Fitting a nanobody to a cyanobacterial HNH endonuclease

How does a binder cover greasy side chains when charged ones lie right beside them? The target, an HNH endonuclease from Cyanophyceae, poses this problem where a helix rich in valine and leucine meets a strand that mixes hydrocarbon with acids and bases. Every structure and binding effect described here is computed, with nothing measured.

Target sequence: MGRHPQVNQRVVLLLKRQKGICPFCRLFFRDRDLLEIDHIIPRSQGGLDEFKNLQLLHRHCHDAKSAKDSR

Starting nanobody: QVQLVESGGGLVQAGGSLRLSCAASGITSSIIAMGWYRQAPGKERELVAGILIKNGRTYYADSVKGRFTISRDNAKNTVYLQMNSLKPEDTAVYYCAAVVAANRFGMYWGQGTQVTVSS

In silico complex, binder last:
């Protein structure tokens, strides 16, 4: 699947905004890290799908945050 | 399954120019963006420039706008960083990076190439 062009642009812009750092664990994205786009405020809790409500996380950090959010 | 190889680093006088190259190999059809980061001694790695593969849109750190240009060879999986008007504060190891999109997004890095700008 080719990603929607808007999604690919968001990844690059998030990397720029975050200076290559995962905001959940505060560690740099390393070689072969898996990445996930995350809603800072989850959509299920009223978060909007807009750039200011997005962040890029390590895959494992996203899983940890998602489990925490659904409590 | 992407490998990145940087080249073109070296020693250059302030005000000079240098061109970095990054060749991608492996499963390159999944690459959605490529770019350059740099890390000076004792500092955090920072984004320098990026390019979206599909539409060619470019992004730059404020500190390098107007001086550095990222470009891509459409016939090859190679990106370039043209660095003009170099300053001593540009001294760093420059890393090529690629973002891939398959089932998940993934991040790949090259080994880095040293750029030293003498005053």
């Amino acid at each position: 699947m080719g990603r929607h062009p808007q999604v690919n642009q968001r990844v690059v812009l998030l990397l720029k905004r975050q200076k290559g750092i995962c905001p959940f664990c505060r560690l740099f994205f390393r070689d072969r890290d898996l990445l996930e786009i995350d809603h800072i405020i989850p959509r299920s809790q009223g978060g909007l799908d807009e750039f200011k409500n997005l962040q890029l996380l390590h895959r494992h950090c996203h899983d940890a945050k998602s489990a925490k959010d659904s409590r | 399954q992407v490998q990145l190889v940087e080249s073109g680093g070296g020693l250059v006088q302030a005000g000079g120019s240098l061109r970095l190259s990054c060749a991608a190999s492996g499963i390159t059809s999944s690459i959605i963006a490529m770019g350059w980061y740099r890390q000076a001694p004792g500092k955090e790695r920072e984004l320098v420039a990026g390019i979206l593969i599909k539409n060619g849109r470019t992004y730059y750190a404020d500190s390098v706008k107007g001086r550095f240009t990222i470009s891509r060879d459409n016939a090859k999986n190679t990106v370039y960083l043209q660095m003009n008007s170099l300053k001593p504060e540009d001294t760093a190891v420059y890393y090529c990076a690629a973002v891939v999109a398959a089932n998940r997004f993934g991040m790949y890095w090259g080994q880095g190439t040293q750029v030293t700008v003498s005053s």

Residues are numbered sequentially along each chain, without an antibody numbering scheme. At the start, the binder's CDR3 forms backbone hydrogen bonds with the target's strand at Arg32, Asp33 and Leu35, while its CDR2 lies against the helix around Asn8 and Gln9. Each step mutates the best design so far, the incumbent, and is compared with it.

Up, down or flat: how do Ala33Trp in CDR1 and Val99Ser and Gly106His in CDR3 affect predicted binding?

Result: Down, with no reliable pose. The original residues only graze the target, Ala33 at Val12, Val99 at Val11 and Leu15, and Gly106 at Asp33 and Leu34. Two new rings may crowd these spaces, and serine is polar for its surroundings, but the effects cannot be separated. The incumbent stays.

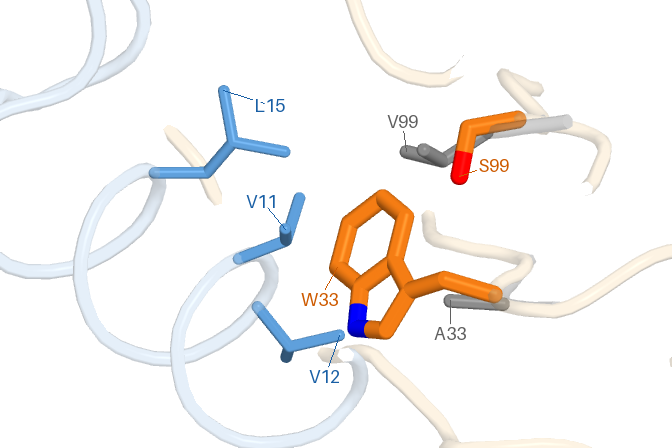
Ala33Trp and Val99Ser are laid onto the earlier pose near Val11, Val12 and Leu15, with old side chains gray, new ones orange and target residues blue. In every panel, a dashed line is a polar contact in that particular model; only those that persist from model to model count as bonds in the text.

Do Arg104Pro, Gly106Asp and Met107Leu, all in CDR3, improve or worsen predicted binding?

Result: They worsen it, and no dependable complex emerges. The binder's Arg104 had a salt bridge to the target's Glu36, and its Met107 lay against Leu15 and Leu35. Proline may distort the loop, or aspartate may be repelled by the target's Asp33. The set is dropped.

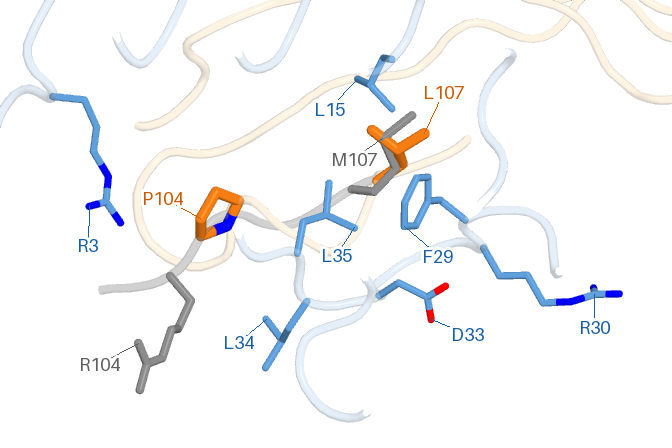
Met107Leu and Arg104Pro are laid onto the earlier pose near the target's Arg3, Leu15, Leu34 and Leu35.

Would you rate Lys54Asn in CDR2 as positive, negative or null for predicted affinity?

Result: Null, most likely. Lysine rests on the target's Pro5, whereas the shorter asparagine finds no lasting partner. That contact seems to be worth little, and the incumbent is unchanged.

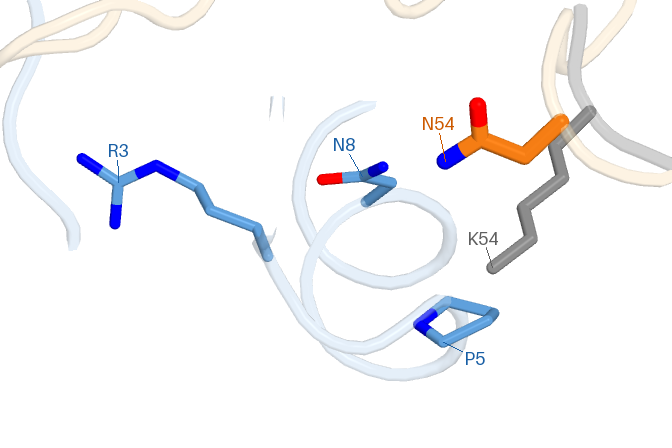
Lys54Asn is shown with the target's Arg3, Pro5 and Asn8.

Does predicted binding go up, go down or stay flat with Tyr59Ser in CDR2 and Phe105Ile in CDR3?

Result: Down, without a trustworthy pose. The binder's Tyr59 hydrogen-bonds to the target's Gln9 and covers Val12 and Leu13. Its Phe105 nestles among the target's Arg3, Val7, Val11, Leu35 and Ile37. Removing both rings plausibly strips too much buried surface, and neither mutation is kept.

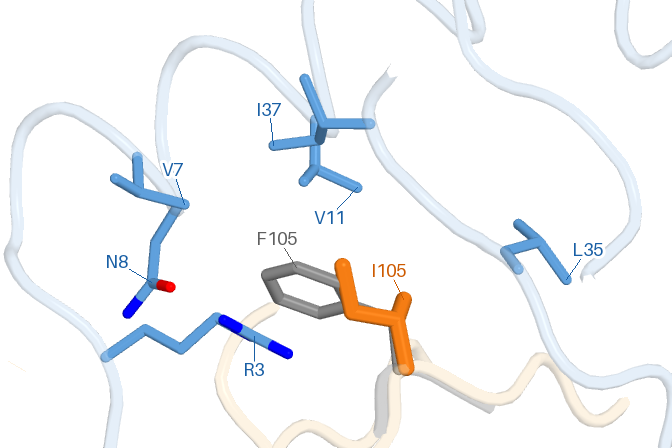
Phe105Ile is shown with the target's Val7, Val11, Leu35 and Ile37.

Can you tell whether Phe105Leu alone improves or worsens predicted binding?

Result: Neither; it looks neutral. Leucine keeps the backbone hydrogen bond and packing with the target's Leu35 but loses the ring's other contacts. Meanwhile the binder's Val99 settles against the target's Val11, which may compensate. The incumbent keeps phenylalanine.

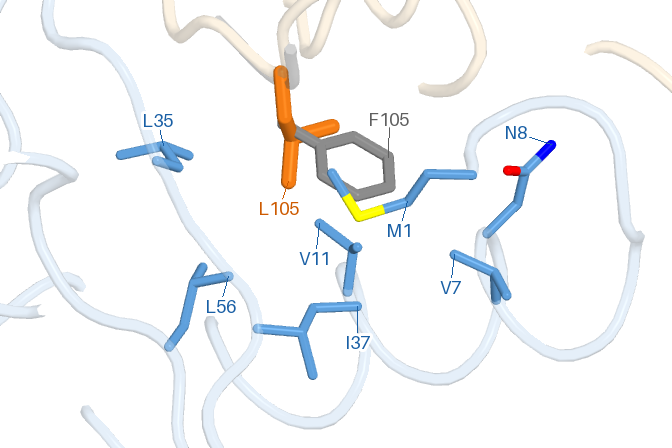
Phe105Leu is shown with the target's Val7, Val11, Leu35 and Ile37.

Is Ile32Phe in CDR1 positive, negative or null for predicted affinity?

Result: Negative, most likely. Isoleucine leans on the target's Asn8, and with phenylalanine there is no convincing pose. A broad, rigid ring may not fit so close to the helix, so isoleucine stays.

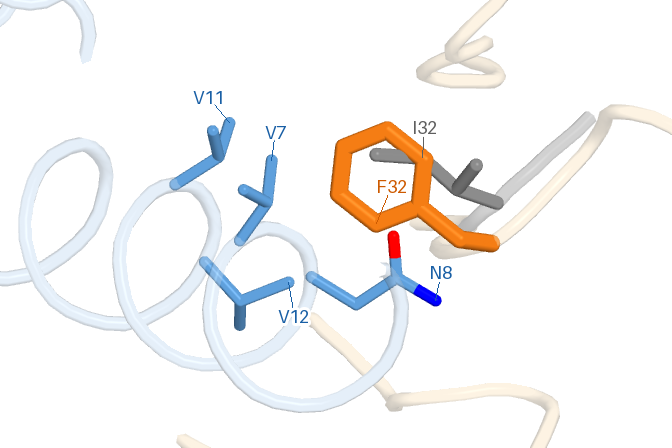
Ile32Phe is shown with the target's Val7, Asn8, Val11 and Val12.

Up, down or flat: what do Ala33Val in CDR1 and Gly106Thr in CDR3 do to predicted binding?

Result: Flat. Valine now meets the target's Val12, and threonine reaches Arg32 and Leu34. The binder's Val99 gains contact with Val11, while its Ala101 leaves the target's Arg3. Both sites accept a small branched residue, but the added contacts bring no clear gain and the pair is set aside.

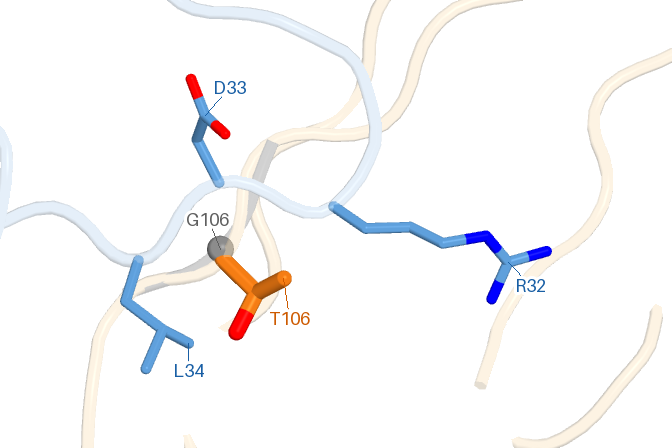
Gly106Thr is shown with the target's Arg32, Asp33 and Leu34.

Do Arg57Leu in CDR2 and Gly106Ile and Met107Leu in CDR3 improve or worsen predicted binding?

Result: They improve it, and all three enter the incumbent. Where glycine offered no side chain, Ile106 lies across the target's Arg32 and Leu34. The binder's Leu107 trades the target's Leu15 for Phe29, keeping Leu35 and the backbone bonds to Arg32 and Asp33. Position 57 only brushes the target's Gln9, before and after. Better hydrophobic cover of the strand is a reasonable explanation, though no single mutation can claim the gain.

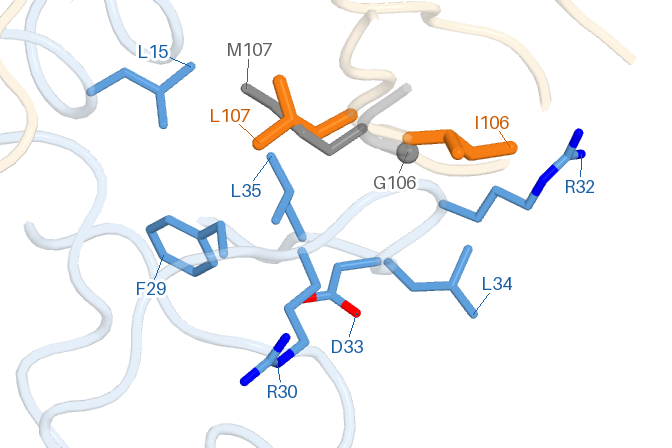
Met107Leu and Gly106Ile are shown with the target's Leu15, Phe29, Arg32, Leu34 and Leu35.

How would you rate Ile106Leu in CDR3 for predicted affinity: positive, negative or null?

Result: Negative, most likely. Both isomers touch the target's Arg32 and Leu34, so the contacts do not explain it. Isoleucine branches next to the backbone, as threonine does, which may favor the extended shape needed beside a strand. Ile106 remains.

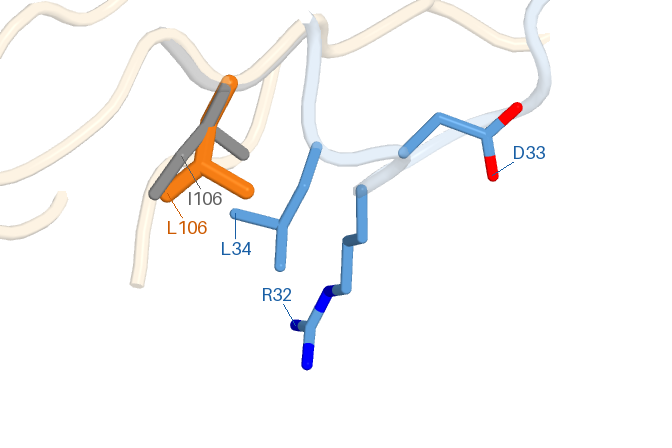
Ile106Leu is shown with the target's Arg32, Asp33 and Leu34.

Does Arg104Val in CDR3 send predicted binding up, send it down or leave it flat?

Result: Up, and valine is carried forward. In the incumbent, Arg104 no longer shows its salt bridge; it rests on the target's Leu34, close to the positive Arg59. Valine fits against Leu34 and Glu36. It probably helps by removing the repulsion, and its branching also suits an extended backbone.

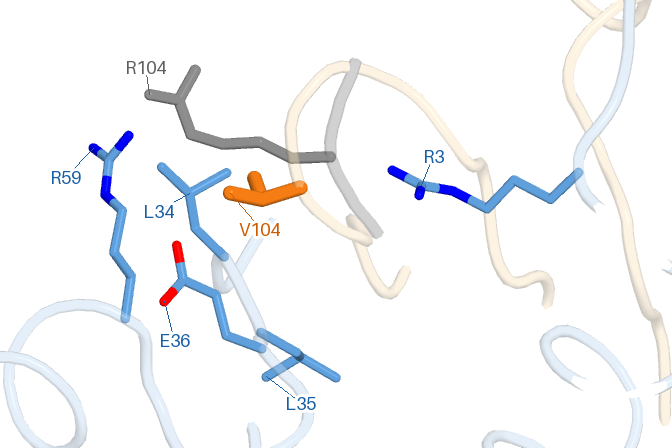
Arg104Val is shown with the target's Leu34, Glu36 and Arg59.

Is predicted binding improved or worsened by Ala33Tyr in CDR1, Tyr59Thr in CDR2 and Ile106Leu in CDR3?

Result: Worsened greatly, so the incumbent stands. Thr59 hydrogen-bonds to the target's Lys16 but gives up tyrosine's hold on Gln9, Val12 and Leu13. New contacts from the binder's Tyr33 to Val12, Leu57 to Gln9 and Tyr60 backbone to Lys16 do not make up the loss. Ile106Leu was already unfavorable alone, and uncovering the helix may add to that cost.

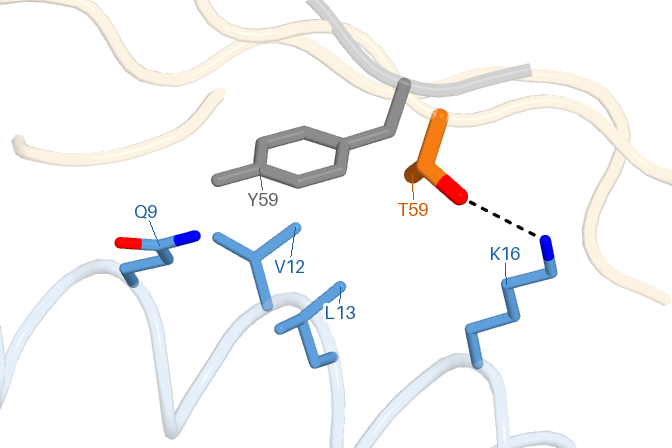
Tyr59Thr is shown with the target's Gln9, Val12, Leu13 and Lys16.

Positive, negative or null: how does Phe105Ser in CDR3 rate for predicted affinity?

Result: Strongly negative, most likely. Phenylalanine sat among the target's Val11, Leu35 and Ile37. With serine the nanobody docks differently, and this residue hydrogen-bonds to the target's Pro23, Phe24 and Arg26 instead. A small polar side chain apparently cannot anchor the original pose, and it is rejected.

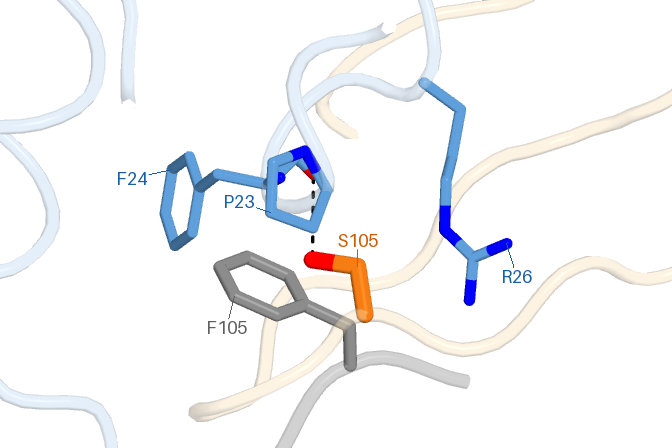
Phe105Ser is shown with the target's Pro23, Phe24 and Arg26, with the old binder laid onto the new pose.

Up, down or flat: where does predicted binding go with Val99Met, Phe105Leu and Leu107Tyr in CDR3?

Result: Far down, with no credible pose. The binder's Val99 had touched the target's Val11, and its Leu107 had fitted against Phe29 and Leu35. Phe105Leu was tolerated in an earlier background, so suspicion leans toward crowding by methionine or tyrosine. None is retained.

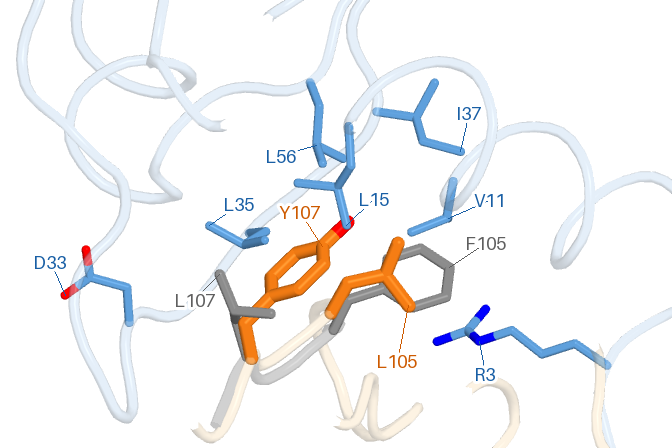
Leu107Tyr and Phe105Leu are laid onto the earlier pose near the target's Val11, Leu15, Leu35 and Ile37.

Can you tell whether Tyr59Val in CDR2 with Phe105Tyr in CDR3 improves or worsens predicted binding?

Result: It worsens it. Tyr105 keeps phenylalanine's contacts and adds a hydrogen bond to the target's Asn8. Val59 touches the target's Val12 and Lys16 but loses Gln9 and Leu13. The binder's Val99, Leu107 and Trp109 also lose packing on Val11, Leu35 and Phe28, respectively. Either mutation could be loosening the fit, and both are dropped.

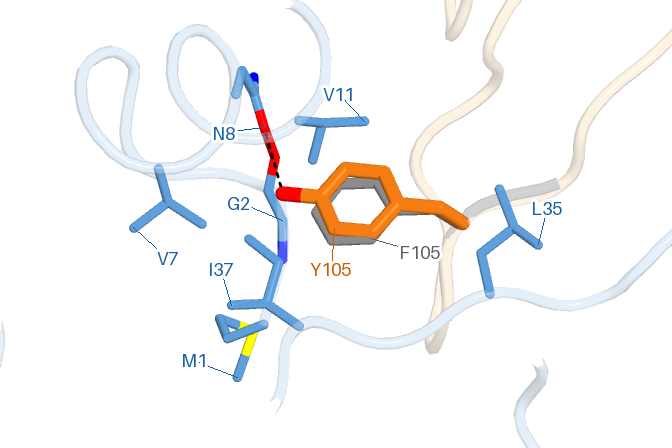
Phe105Tyr is shown with the target's Asn8, Val11, Leu35 and Ile37.

Are Ala33Ser in CDR1 and Ala102Ile and Phe105Lys in CDR3 positive, negative or null for predicted affinity?

Result: Strongly negative, most likely, and the pose is left unresolved. The binder's Ala33 and Ala102 had little or no steady contact to lose. A charge in Phe105's hydrophobic seat is the likeliest cause, though this step does not isolate it. The incumbent holds.

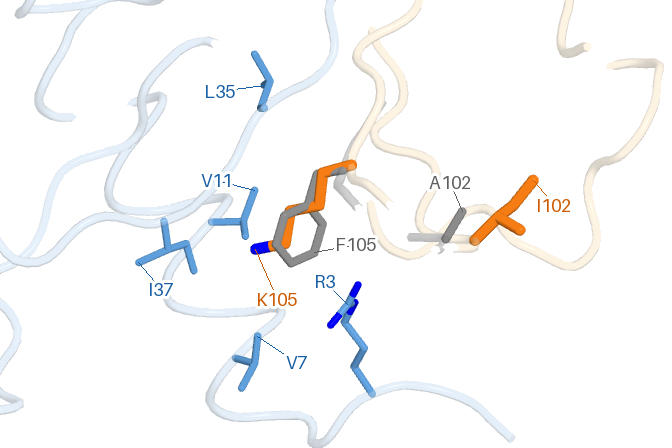
Phe105Lys and Ala102Ile are laid onto the earlier pose near the target's Arg3, Val11, Leu35 and Ile37.

Do Leu52Val and Lys54Asn in CDR2 move predicted binding up, move it down or leave it flat?

Result: Up, and both join the incumbent. Val52 keeps leucine's contacts with the target's Asn8 and Gln9. Lys54 had no steady partner by now, but Asn54 hydrogen-bonds to the target's Asn8. Since Lys54Asn was neutral earlier, the smaller valine may let the two amides meet, or the intervening mutations may have repositioned the loop.

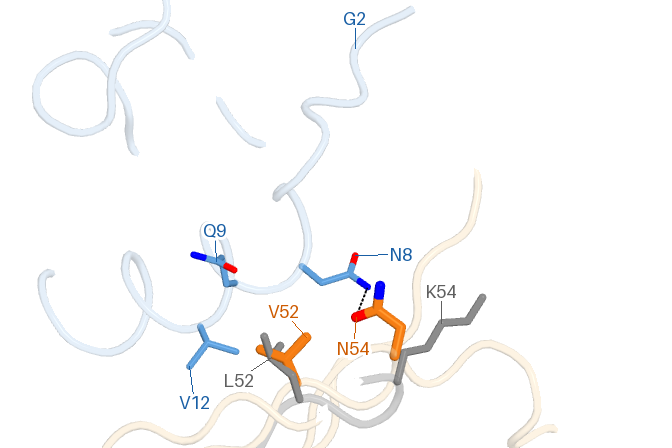
Leu52Val and Lys54Asn are shown with the target's Asn8, Gln9 and Val12.

Does Phe105Lys alone improve or worsen predicted binding?

Result: It worsens it sharply. Lysine keeps the backbone bond to the target's Leu35 and touches Val11 and Leu35, but abandons Val7 and Ile37. The binder's neighboring Val104 also loses Leu34 and Glu36. A slender chain with a charged tip seems a poor filler for this greasy hollow, and phenylalanine stays.

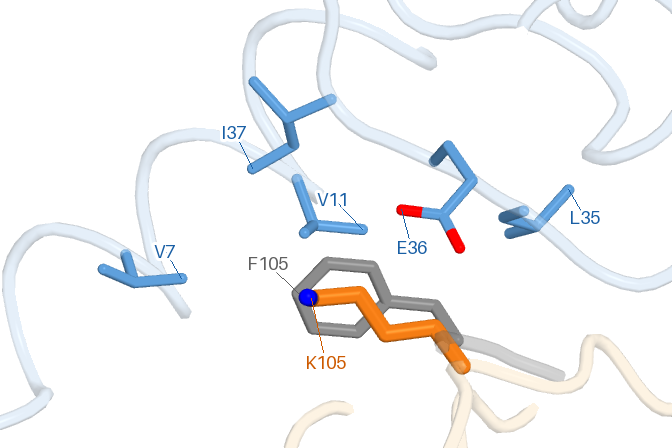
Phe105Lys is shown with the target's Val7, Val11, Leu35, Glu36 and Ile37.

Would you rate Ile32Pro in CDR1 with Leu107Tyr in CDR3 as positive, negative or null for predicted affinity?

Result: Strongly negative, most likely, with no reliable docking. Proline may reshape the loop where isoleucine met the target's Asn8. Tyrosine may be too large for leucine's place by the target's Phe29 and Leu35, although it is never tested alone. Neither is kept.

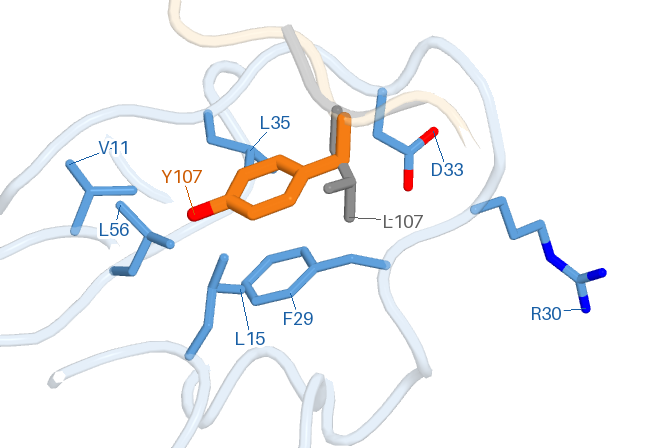
Leu107Tyr is laid onto the earlier pose near the target's Leu15, Phe29, Asp33 and Leu35.

Up, down or flat: how do Tyr59Ser in CDR2 and Phe105Pro and Tyr108Val in CDR3 affect predicted binding?

Result: Far down, and no dependable pose forms. Three binder rings go at once: Tyr59 from the helix, Phe105 from its hollow and Tyr108 from the target's Arg32. Proline also lacks the backbone NH that pairing with the target's Leu35 may need. The incumbent is unchanged.

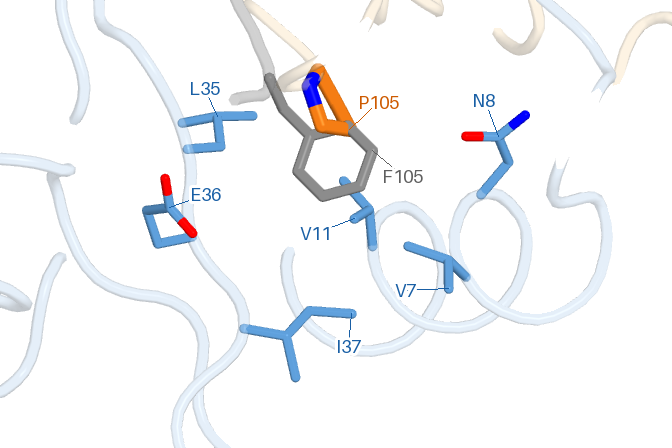
Phe105Pro is shown with the target's Val7, Val11, Leu35 and Ile37.

The best design overall carries Leu52Val, Lys54Asn, Arg57Leu, Arg104Val, Gly106Ile and Met107Leu. It is predicted to bind far better than the start, with moderate confidence in its interface.

Final nanobody: QVQLVESGGGLVQAGGSLRLSCAASGITSSIIAMGWYRQAPGKERELVAGIVINNGLTYYADSVKGRFTISRDNAKNTVYLQMNSLKPEDTAVYYCAAVVAANVFILYWGQGTQVTVSS

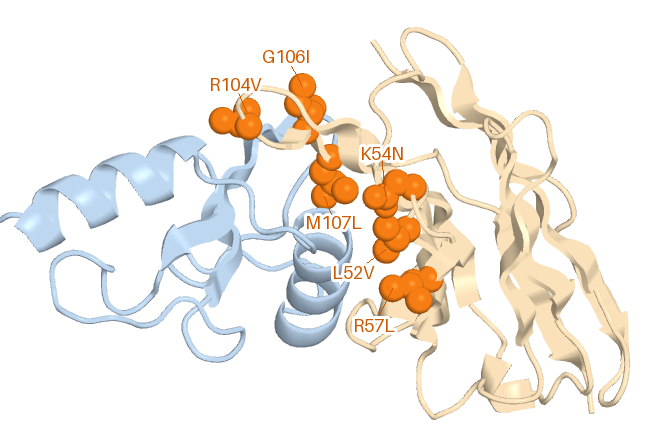
The whole final complex shows the target in pale blue, the binder in pale orange and side chains that differ from the start as orange spheres.

What does this target want? The predictions favor a hydrophobic CDR3 whose backbone pairs with the target's strand through binder positions 105 and 107. Phe105 fills the hollow between the target's Val7, Val11, Leu35 and Ile37, with leucine a tolerated substitute in the starting design. On either side, branched Val104 and Ile106 cover the target's Leu34, and Leu107 meets Phe29 and Leu35. The binder's Tyr108 and Trp109 extend the contact over target residues 29 to 32.

Along the helix, the predictions favor the binder's Tyr59, which combines a hydrogen bond to Gln9 with cover for Val12 and Leu13. The binder's Ile32, Val52 and Asn54 surround the target's Asn8, and its framework Glu44 forms a salt bridge with Lys19.

They disfavor serine or lysine at binder position 105, arginine at 104 near the target's Arg59, leucine at 106 and phenylalanine at 32. Shrinking Tyr59, placing large rings at 33 or 107, and putting proline in these loops also look risky, though those mutations appear only in combination with others.